User: The target is an RNase III domain-containing protein from Xylariales.

Target sequence: MIQNPISPPPELPMMDKATKLEAAQQAIGYRFNDPHLLWEALQASGSGVDSIDGRTVAEGNKQLALVGDKVLALHLALIGREQGERVEQINDRISARSRNARLQEICDGSGLTACIQNNPSQGGVVQPRTKTAAVEAVVAAAHCDGGMQAAETVMRNLGIV

Starting nanobody, numbered sequentially along the chain: EVQLLESGGGLVQAGDSLRLSCAASGRTDSIWAMGWFRQAPGKEREFVAAIQRGGGLTYYADSVKGRFTISRDNAKNTVYLQMNSLKPEDTAIYYCAAWKVFYFLLLFGTGGVDYWGQGTQVTVSS

Predicted complex (target, then binder):
């Protein structure tokens, strides 16, 4: 009878806004010109942050996540086309690389999950949908900050492309 | 579980180069990053370099920037540390490390590391 004792998780410091922004930039390999965009991208719905730089963000990062979903698909489609793939192969590429489970793995593994300003009612648990939205939203934020090249940089650094 | 197997250590002269390898086996799909720490006699284990598995982002301790290069072969689940312009101060046991989750704030400490190799000795003589 061999027991594996439960190992405590590594101790993570309490992260304020400035620490979350720095850690997120390190996780995605991109330095923002306008950090308000990144801060918006890190907002879960219900985070308690209702306004950033004069923008209403009551739904958290959902608008940026919607933009990010399209940016992901655009870059993946362009890569498939450049490689001479048929339309169905391009669609398979988009599905495989932007699948929710894959984006959630990226969010956790990169450490981006710890940078999310989460809904306090969630008991410290970041929901899978929130992880997906955060990855999409940081790609969108990079696009808004530095255009398609910035978005591509973030996507490449996160292993999406 | 993940097992890490280092190779490539040895005795070299100052100014020489050496390449370390670390092959991961087991449940390697859970690994986000791999890298290296080192421990000199009488000192604490210190961060050397890390590379993310997916995107290839790299991180270096200030003391090795410009001299050491970390690289990966994801198909072989292997990372390499190319150590150029070696100095006697680089003498240490070099440990392969793997992270399941990359916490940048914990990168330079040992507390975030999920798996360790057994270590390989690098000795740089004057």
């Amino acid at each position: 009878m061999i027991q594996n004792p439960i190992s405590p998780p590594p101790e993570l410091p309490m992260m304020d806004k400035a620490t979350k922004l720095e850690a997120a930039q390190q996780a995605i390999g991109y330095r923002f010109n306008d950090p308000h965009l990144l801060w918006e991208a890190l907002q879960a719905s219900g985070s308690g942050v209702d306004s950033i730089d004069g923008r209403t963000v009551a739904e958290g990062n959902k608008q940026l996540a919607l933009v990010g979903d399209k940016v992901l698909a655009l870059h993946l489609a362009l890569i498939g086309r450049e490689q001479g793939e048929r339309v169905e192969q391009i669609n398979d590429r988009i599905s495989a690389r932007s699948r929710n489970a894959r984006l959630q793995e990226i969010c956790d593994g990169s450490g981006l999950t710890a940078c999310i300003q989460n809904n306090p009612s969630q008991g410290g648990v970041v929901q899978p949908r929130t992880k997906t939205a955060a990855v999409e939203a940081v790609v969108a934020a990079a696009h808004c900050d530095g255009g398609m090249q910035a978005a591509e940089t973030v996507m490449r650094n996160l292993g999406i492309v | 579980e993940v097992q890490l197997l280092e190779s490539g250590g040895g005795l070299v002269q100052a100014g020489d180069s050496l390449r370390l390898s670390c092959a991961a086996s087991g449940r390697t799909d859970s690994i986000w990053a791999m890298g290296w720490f080192r421990q000199a006699p009488g000192k604490e284990r210190e961060f050397v370099a890390a590379i993310q598995r997916g995107g290839g982002l790299t991180y270096y301790a200030d003391s090795v920037k410009g001299r050491f290069t970390i690289s990966r072969d994801n198909a072989k689940n292997t990372v390499y540390l190319q150590m150029n312009s070696l100095k006697p101060e680089d003498t240490a046991i070099y440990y392969c490390a793997a992270w399941k989750v990359f916490y940048f704030l914990l990168l330079f400490g040992t507390g975030g590391v999920d798996y360790w190799g057994q270590g390989t000795q690098v000795t740089v003589s004057s």

Expert: All structures and outcomes described here are computed predictions, not laboratory measurements.

User: What does G55T+L57S+F104S do to the nanobody?

Expert: It is predicted to impair binding severely. Originally, L57 in CDR2 rests against target G29 and N157, G55 skims the same area, and F104 in CDR3 meets target Q26. The variant cannot be placed reliably. Trading two hydrophobic side chains for serines may remove useful packing, but their effects cannot be separated from that of G55T.

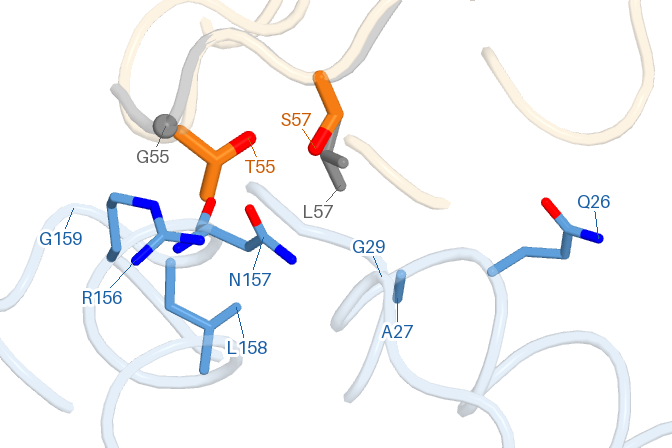
L57S and G55T are overlaid on the earlier pose near target G29 and N157, with old side chains gray, new ones orange and target residues blue. In every panel, a dashed line is a polar contact in that particular model; the text follows the consensus of the predictions, so the two can differ.

User: How about G54F+F102M on the starting design?

Expert: This ranks far higher and becomes the current lead. In CDR2, F54 presses against target G159, which glycine only grazes. In CDR3, M102 keeps a backbone hydrogen bond to target G109 but loses phenylalanine's contacts with target S110 and G111. Binder V101 gains contact with target I6 and D108, and binder Y103 with target P8. This pair alone cannot show which change helps.

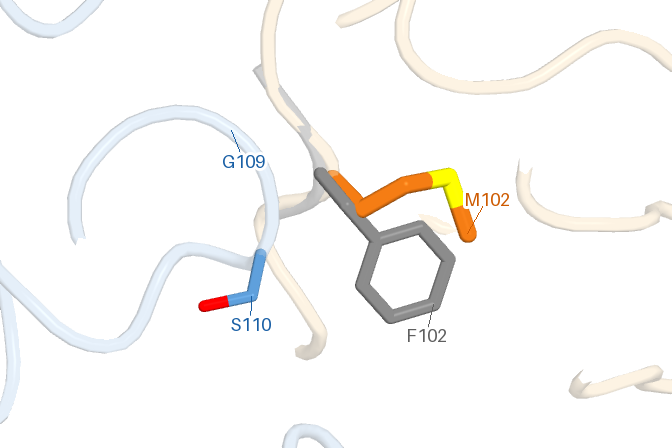
F102M is shown beside target G109 and S110.

User: What happens with L106V?

Expert: Predicted affinity falls sharply. L106 in CDR3 lies against P9, E11 and L12 in a target loop, whereas valine retains only L12. Both side chains are hydrophobic, so leucine's longer reach probably matters.

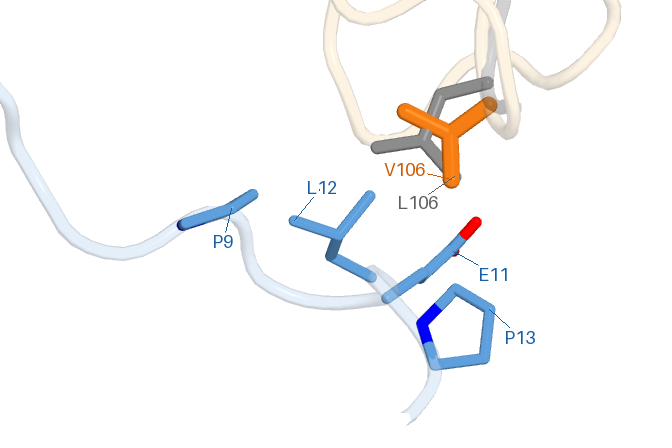
L106V appears with target P9, E11 and L12.

User: And G55N+L105G?

Expert: The pair is computed to be highly unfavorable. In the current lead, L105 nestles among target L12, P13, M15 and T19, while G55 lightly brushes target R156, N157 and G159. No dependable binding arrangement emerges afterward. Glycine would leave a largely hydrophobic patch uncovered, though the added asparagine could also contribute.

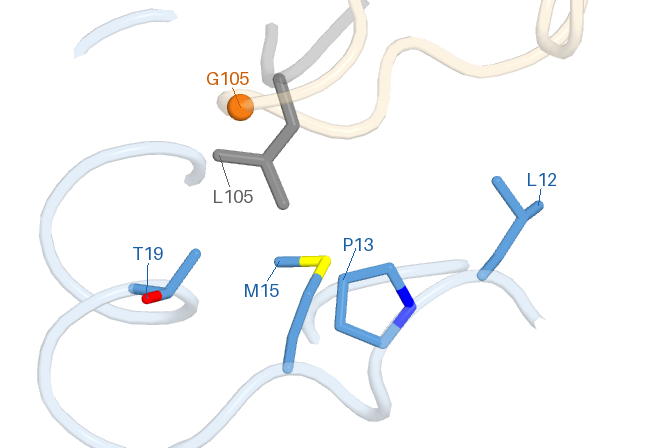
L105G is shown among target L12, P13, M15 and T19.

User: How does F54D+F104I fare?

Expert: It ranks far below the current lead. Beforehand, F54 contacts target G159, and F104 lies against target A23 and Q26; the variant's position is uncertain. Aspartate substitutes a charge for one ring, and isoleucine a branched shape for the other. Either could spoil the fit.

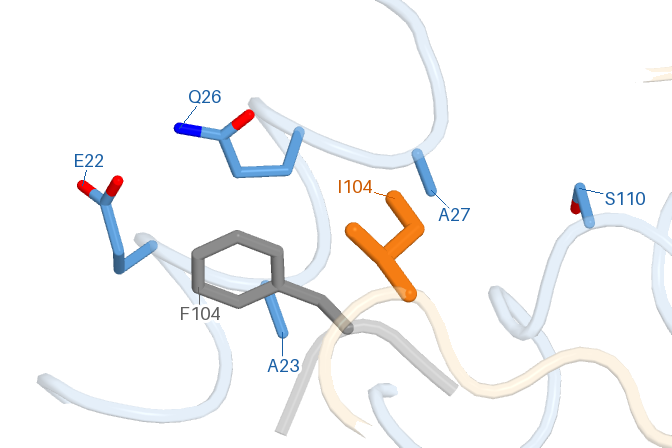
F104I is superimposed on the earlier pose near target A23 and Q26.

User: What is the prediction for Y59D+L106M?

Expert: Binding is predicted to be greatly impaired. Y59 in CDR2 hydrogen-bonds to the backbone of target Q26, and L106 contacts target P9, E11 and L12. With no trustworthy placement for the variant, the cause is open: aspartate may be too short for that bond, or flexible methionine may fit the loop poorly.

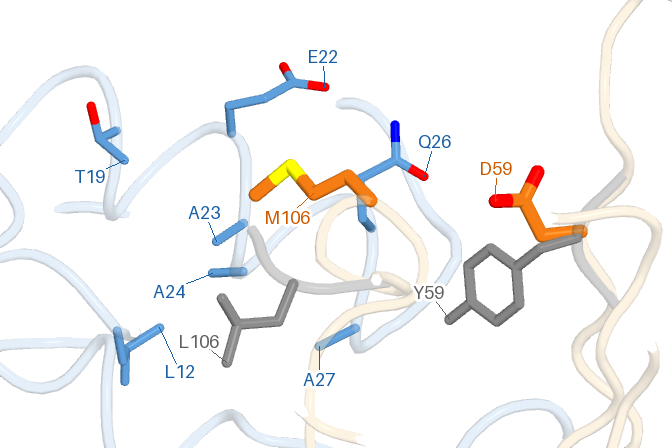
Y59D and L106M are laid onto the earlier pose with target L12 and Q26.

User: What about S30T+M102Q?

Expert: Predicted affinity falls steeply. S30 in CDR1 has no consistent target contact, and M102 bonds to target G109 through its backbone. The variant has no reliable geometry. Glutamine could in principle make the same backbone bond, so the contacts do not explain the loss.

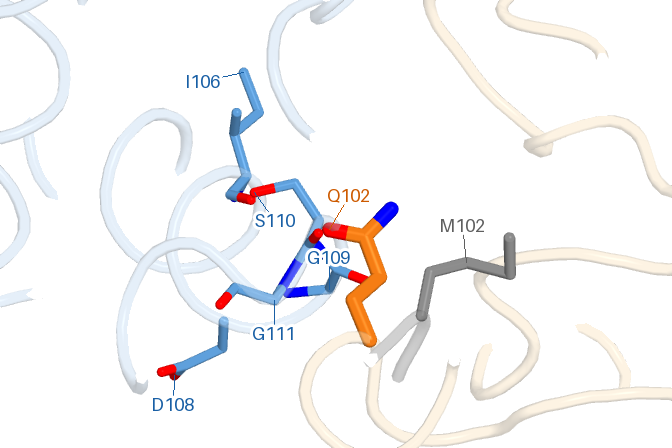
M102Q is overlaid on the earlier pose beside target G109, S110 and G111.

User: Where does S30L+F54Q+Y103Q rank?

Expert: Far lower than the current lead. Before the changes, binder Y103 touches target P8, P9, L12 and A114, F54 covers target G159, and S30 has no lasting partner. The new contacts cannot be established. Polar glutamines plausibly substitute poorly for rings against these nonpolar surfaces, although no change is isolated.

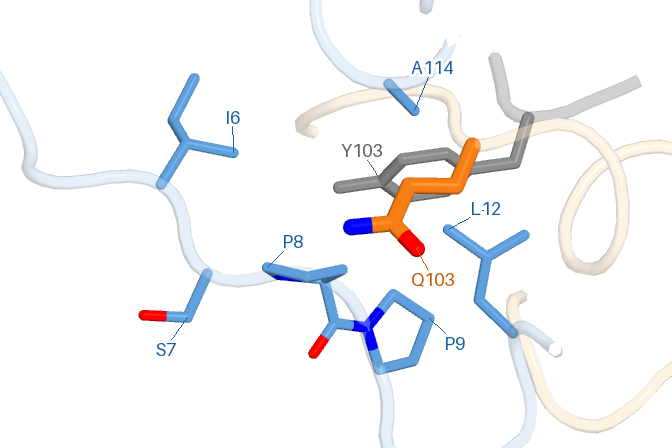
Y103Q is placed on the earlier pose among target P8, P9, L12 and A114.

User: What does Q52R+G112N+D114N do?

Expert: It is predicted to improve binding, and all three changes join the current lead. Q52 in CDR2 only brushes target A27 and N157, whereas R52 hydrogen-bonds to both backbones. Arginine's length and hydrogen-bond donors suit backbone carbonyls, a plausible but unisolated explanation. Binder positions 112 and 114 lack steady contacts before and after. Elsewhere, Y103 exchanges target P8 for target G111, and L106 loses target P9.

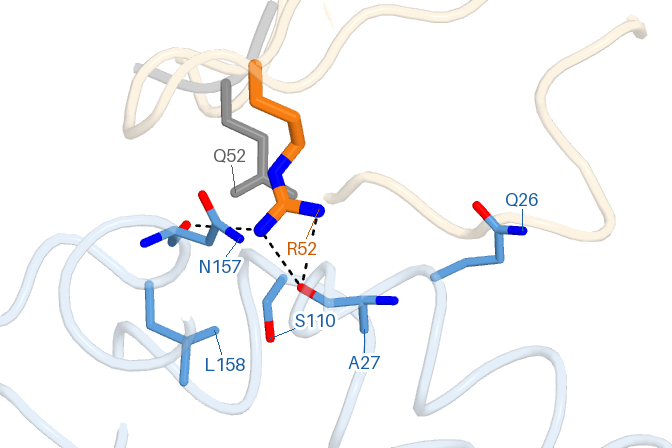
Q52R is shown with target Q26, A27 and N157.

User: And W32D+G111D in the nanobody?

Expert: This is computed to be strongly unfavorable. W32 in CDR1 spreads over target helix residues I106, G109 and S110 and hydrogen-bonds to the G109 backbone. Binder G111 has no stable partner. The variant lacks a credible docking position, perhaps because a small, charged aspartate supplies neither tryptophan's broad face nor its donor.

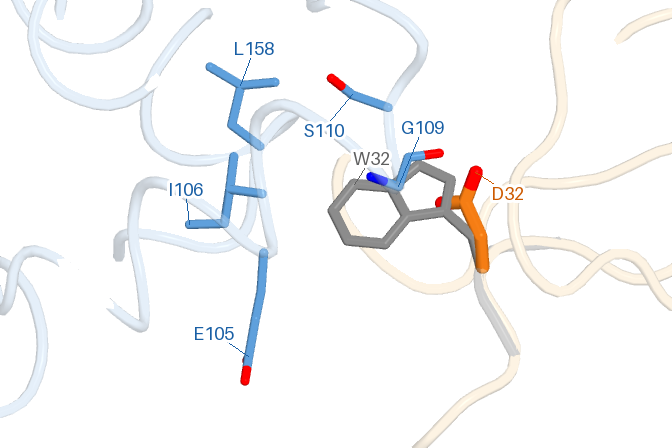
W32D is superimposed on the earlier pose near target I106, G109 and S110.

User: What about F54N alone?

Expert: Expected affinity falls a long way. F54 now lies against target L158 and G159, and with asparagine the complex is no longer modelled reliably. This single change suggests that a small polar group cannot replace the ring's packing.

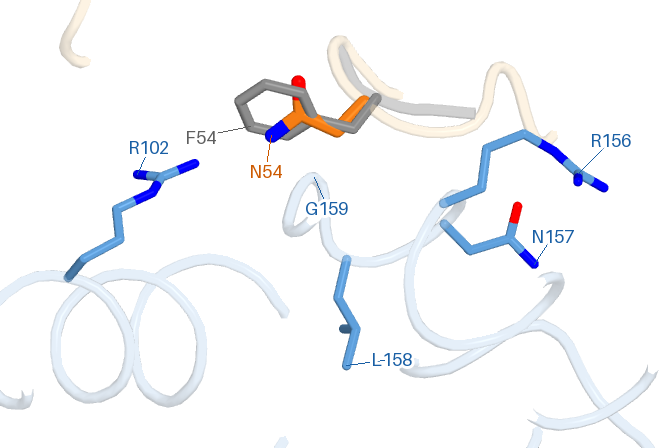
F54N is laid onto the earlier pose beside target L158 and G159.

User: How does W32F+F54N+M102V compare with the current lead?

Expert: It ranks much lower. The current lead's W32 and M102 both hydrogen-bond to target G109, and F54 meets target L158 and G159; the replacements have no dependable placement. Phenylalanine lacks tryptophan's donor, but F54N alone already produces a large loss, so little can be inferred about the other two.

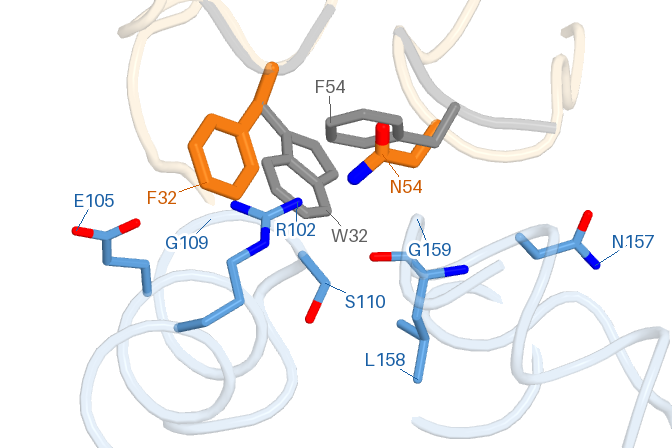
W32F and F54N are overlaid on the earlier pose with target G109, S110, L158 and G159.

User: What follows from L57F+F104G?

Expert: The pair is predicted to impair binding heavily. F57 keeps leucine's contacts with target G29 and N157 and adds target Q3, but G104 scarcely reaches target Q26, phenylalanine's partner. The nanobody shifts, with L105 losing target M15 and T19, and L106 losing target L12. F104 may brace this part of CDR3, or the bulkier F57 may drive the shift.

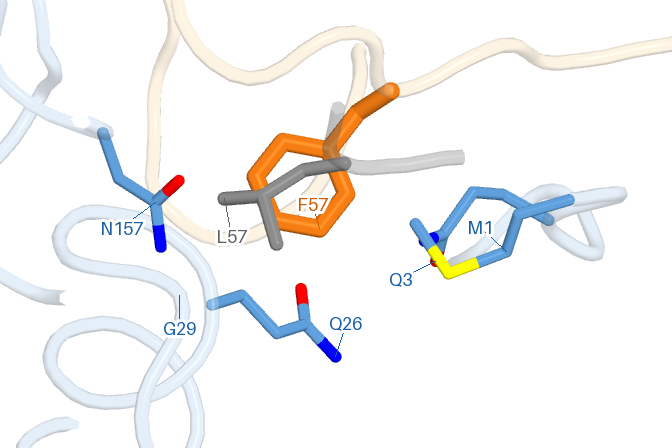
L57F appears with target Q3, G29 and N157.

User: And F54E?

Expert: It is computed to be very unfavorable. The ring against target L158 and G159 is gone, and no convincing complex emerges. Glutamate is longer than asparagine, but its charge probably suits this packing site poorly.

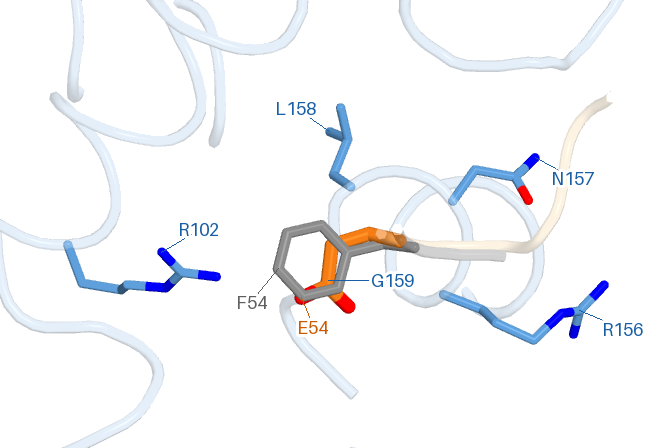
F54E is placed on the earlier pose near target L158 and G159.

User: What happens with F54L+G111V?

Expert: Predicted affinity falls substantially. Where phenylalanine sits firmly against target L158 and G159, leucine only skims them and N157. Binder V111 gains a contact with target P10 that glycine lacks, while L57 loses target N157. Hydrophobicity alone may be insufficient at position 54, though G111V could share responsibility.

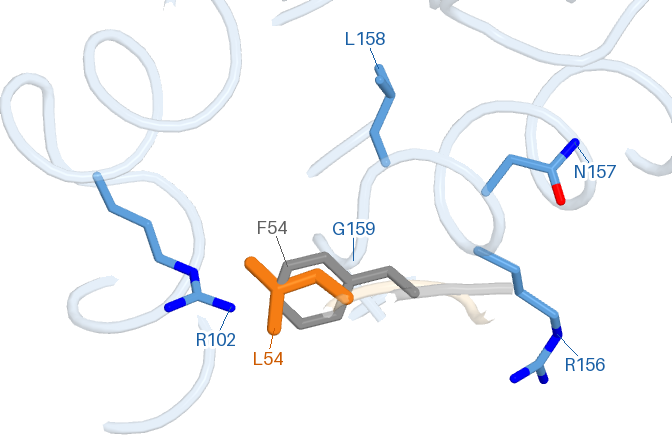
F54L is shown beside target N157, L158 and G159.

User: How does G55A+M102V fare?

Expert: It ranks about level, so the current lead stays. A55 makes fuller contact with target N157 than glycine does, and V102 preserves the backbone bond to target G109. However, R52 loses its bond to target N157, and Y103 loses target G111. These gains and losses may cancel.

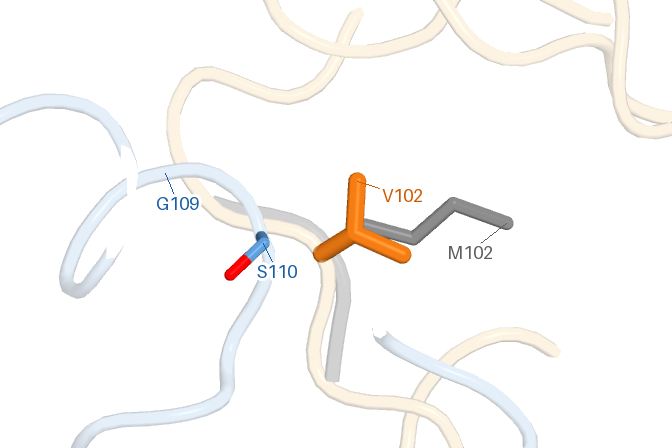
M102V appears next to target G109 and S110.

User: Where does F54S+Y103W+L105G stand?

Expert: It ranks far lower. In the current lead, binder F54 meets target L158 and G159, binder Y103 touches target L12, G111 and A114, and binder L105 lies against target P13, M15 and T19. The variant cannot be positioned reliably. Serine and glycine are much smaller than the residues they replace, so lost packing at 54 and 105 is a plausible cause, leaving tryptophan's effect unknown.

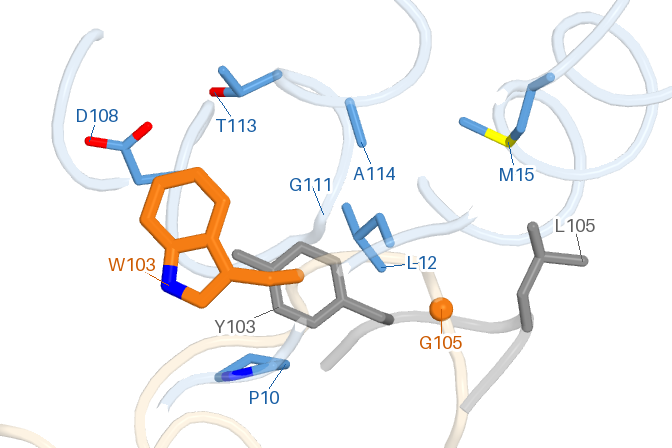
Y103W and L105G are overlaid on the earlier pose with target L12, M15 and A114.

User: What about M102F?

Expert: Predicted affinity rises, making this the current lead and returning position 102 to its starting residue. Phenylalanine keeps methionine's backbone bond to target G109, adds one to target G111 and rests against target S110. Binder W32 also gains target L158. The ring may seat the CDR3 backbone better, and the result suggests that G54F drives the earlier gain from G54F+F102M.

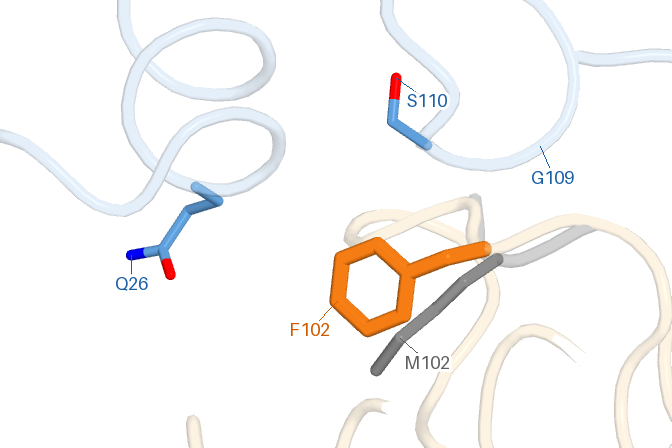
M102F is shown with target Q26, G109 and S110.

User: Which design is best overall?

Expert: The best carries Q52R+G54F+G112N+D114N. It ranks far above the start, with a confidently predicted interface.

Final sequence: EVQLLESGGGLVQAGDSLRLSCAASGRTDSIWAMGWFRQAPGKEREFVAAIRRFGGLTYYADSVKGRFTISRDNAKNTVYLQMNSLKPEDTAIYYCAAWKVFYFLLLFGTGNVNYWGQGTQVTVSS

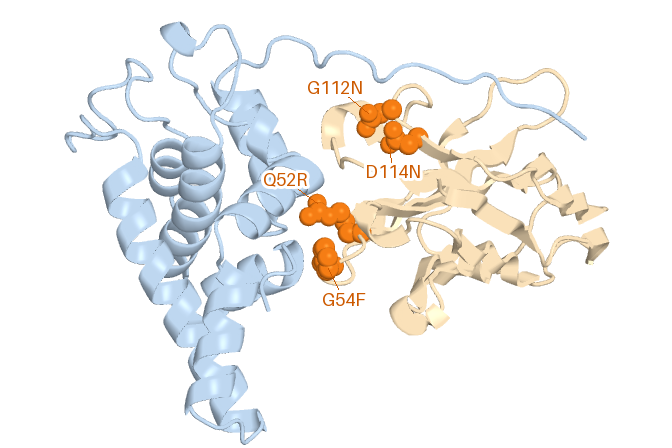
The final complex shows the target in pale blue, the binder in pale orange and side chains that differ from the start as orange spheres.

User: What does this target want from a binder?

Expert: The predictions favor aromatic packing combined with hydrogen bonds to the target backbone. Single changes support phenylalanine at binder 54 against target L158 and G159, phenylalanine over methionine at 102 beside target G109 to G111, and leucine over valine at 106 near target L12.

Combined changes suggest, less firmly, keeping binder W32 against the target helix, a long donor such as arginine at 52, rings at 103 and 104, and leucine at 105 for target M15 and T19. The predictions argue against polar or acidic residues at 54, shortening 106, and combinations that strip large hydrophobic side chains from the interface.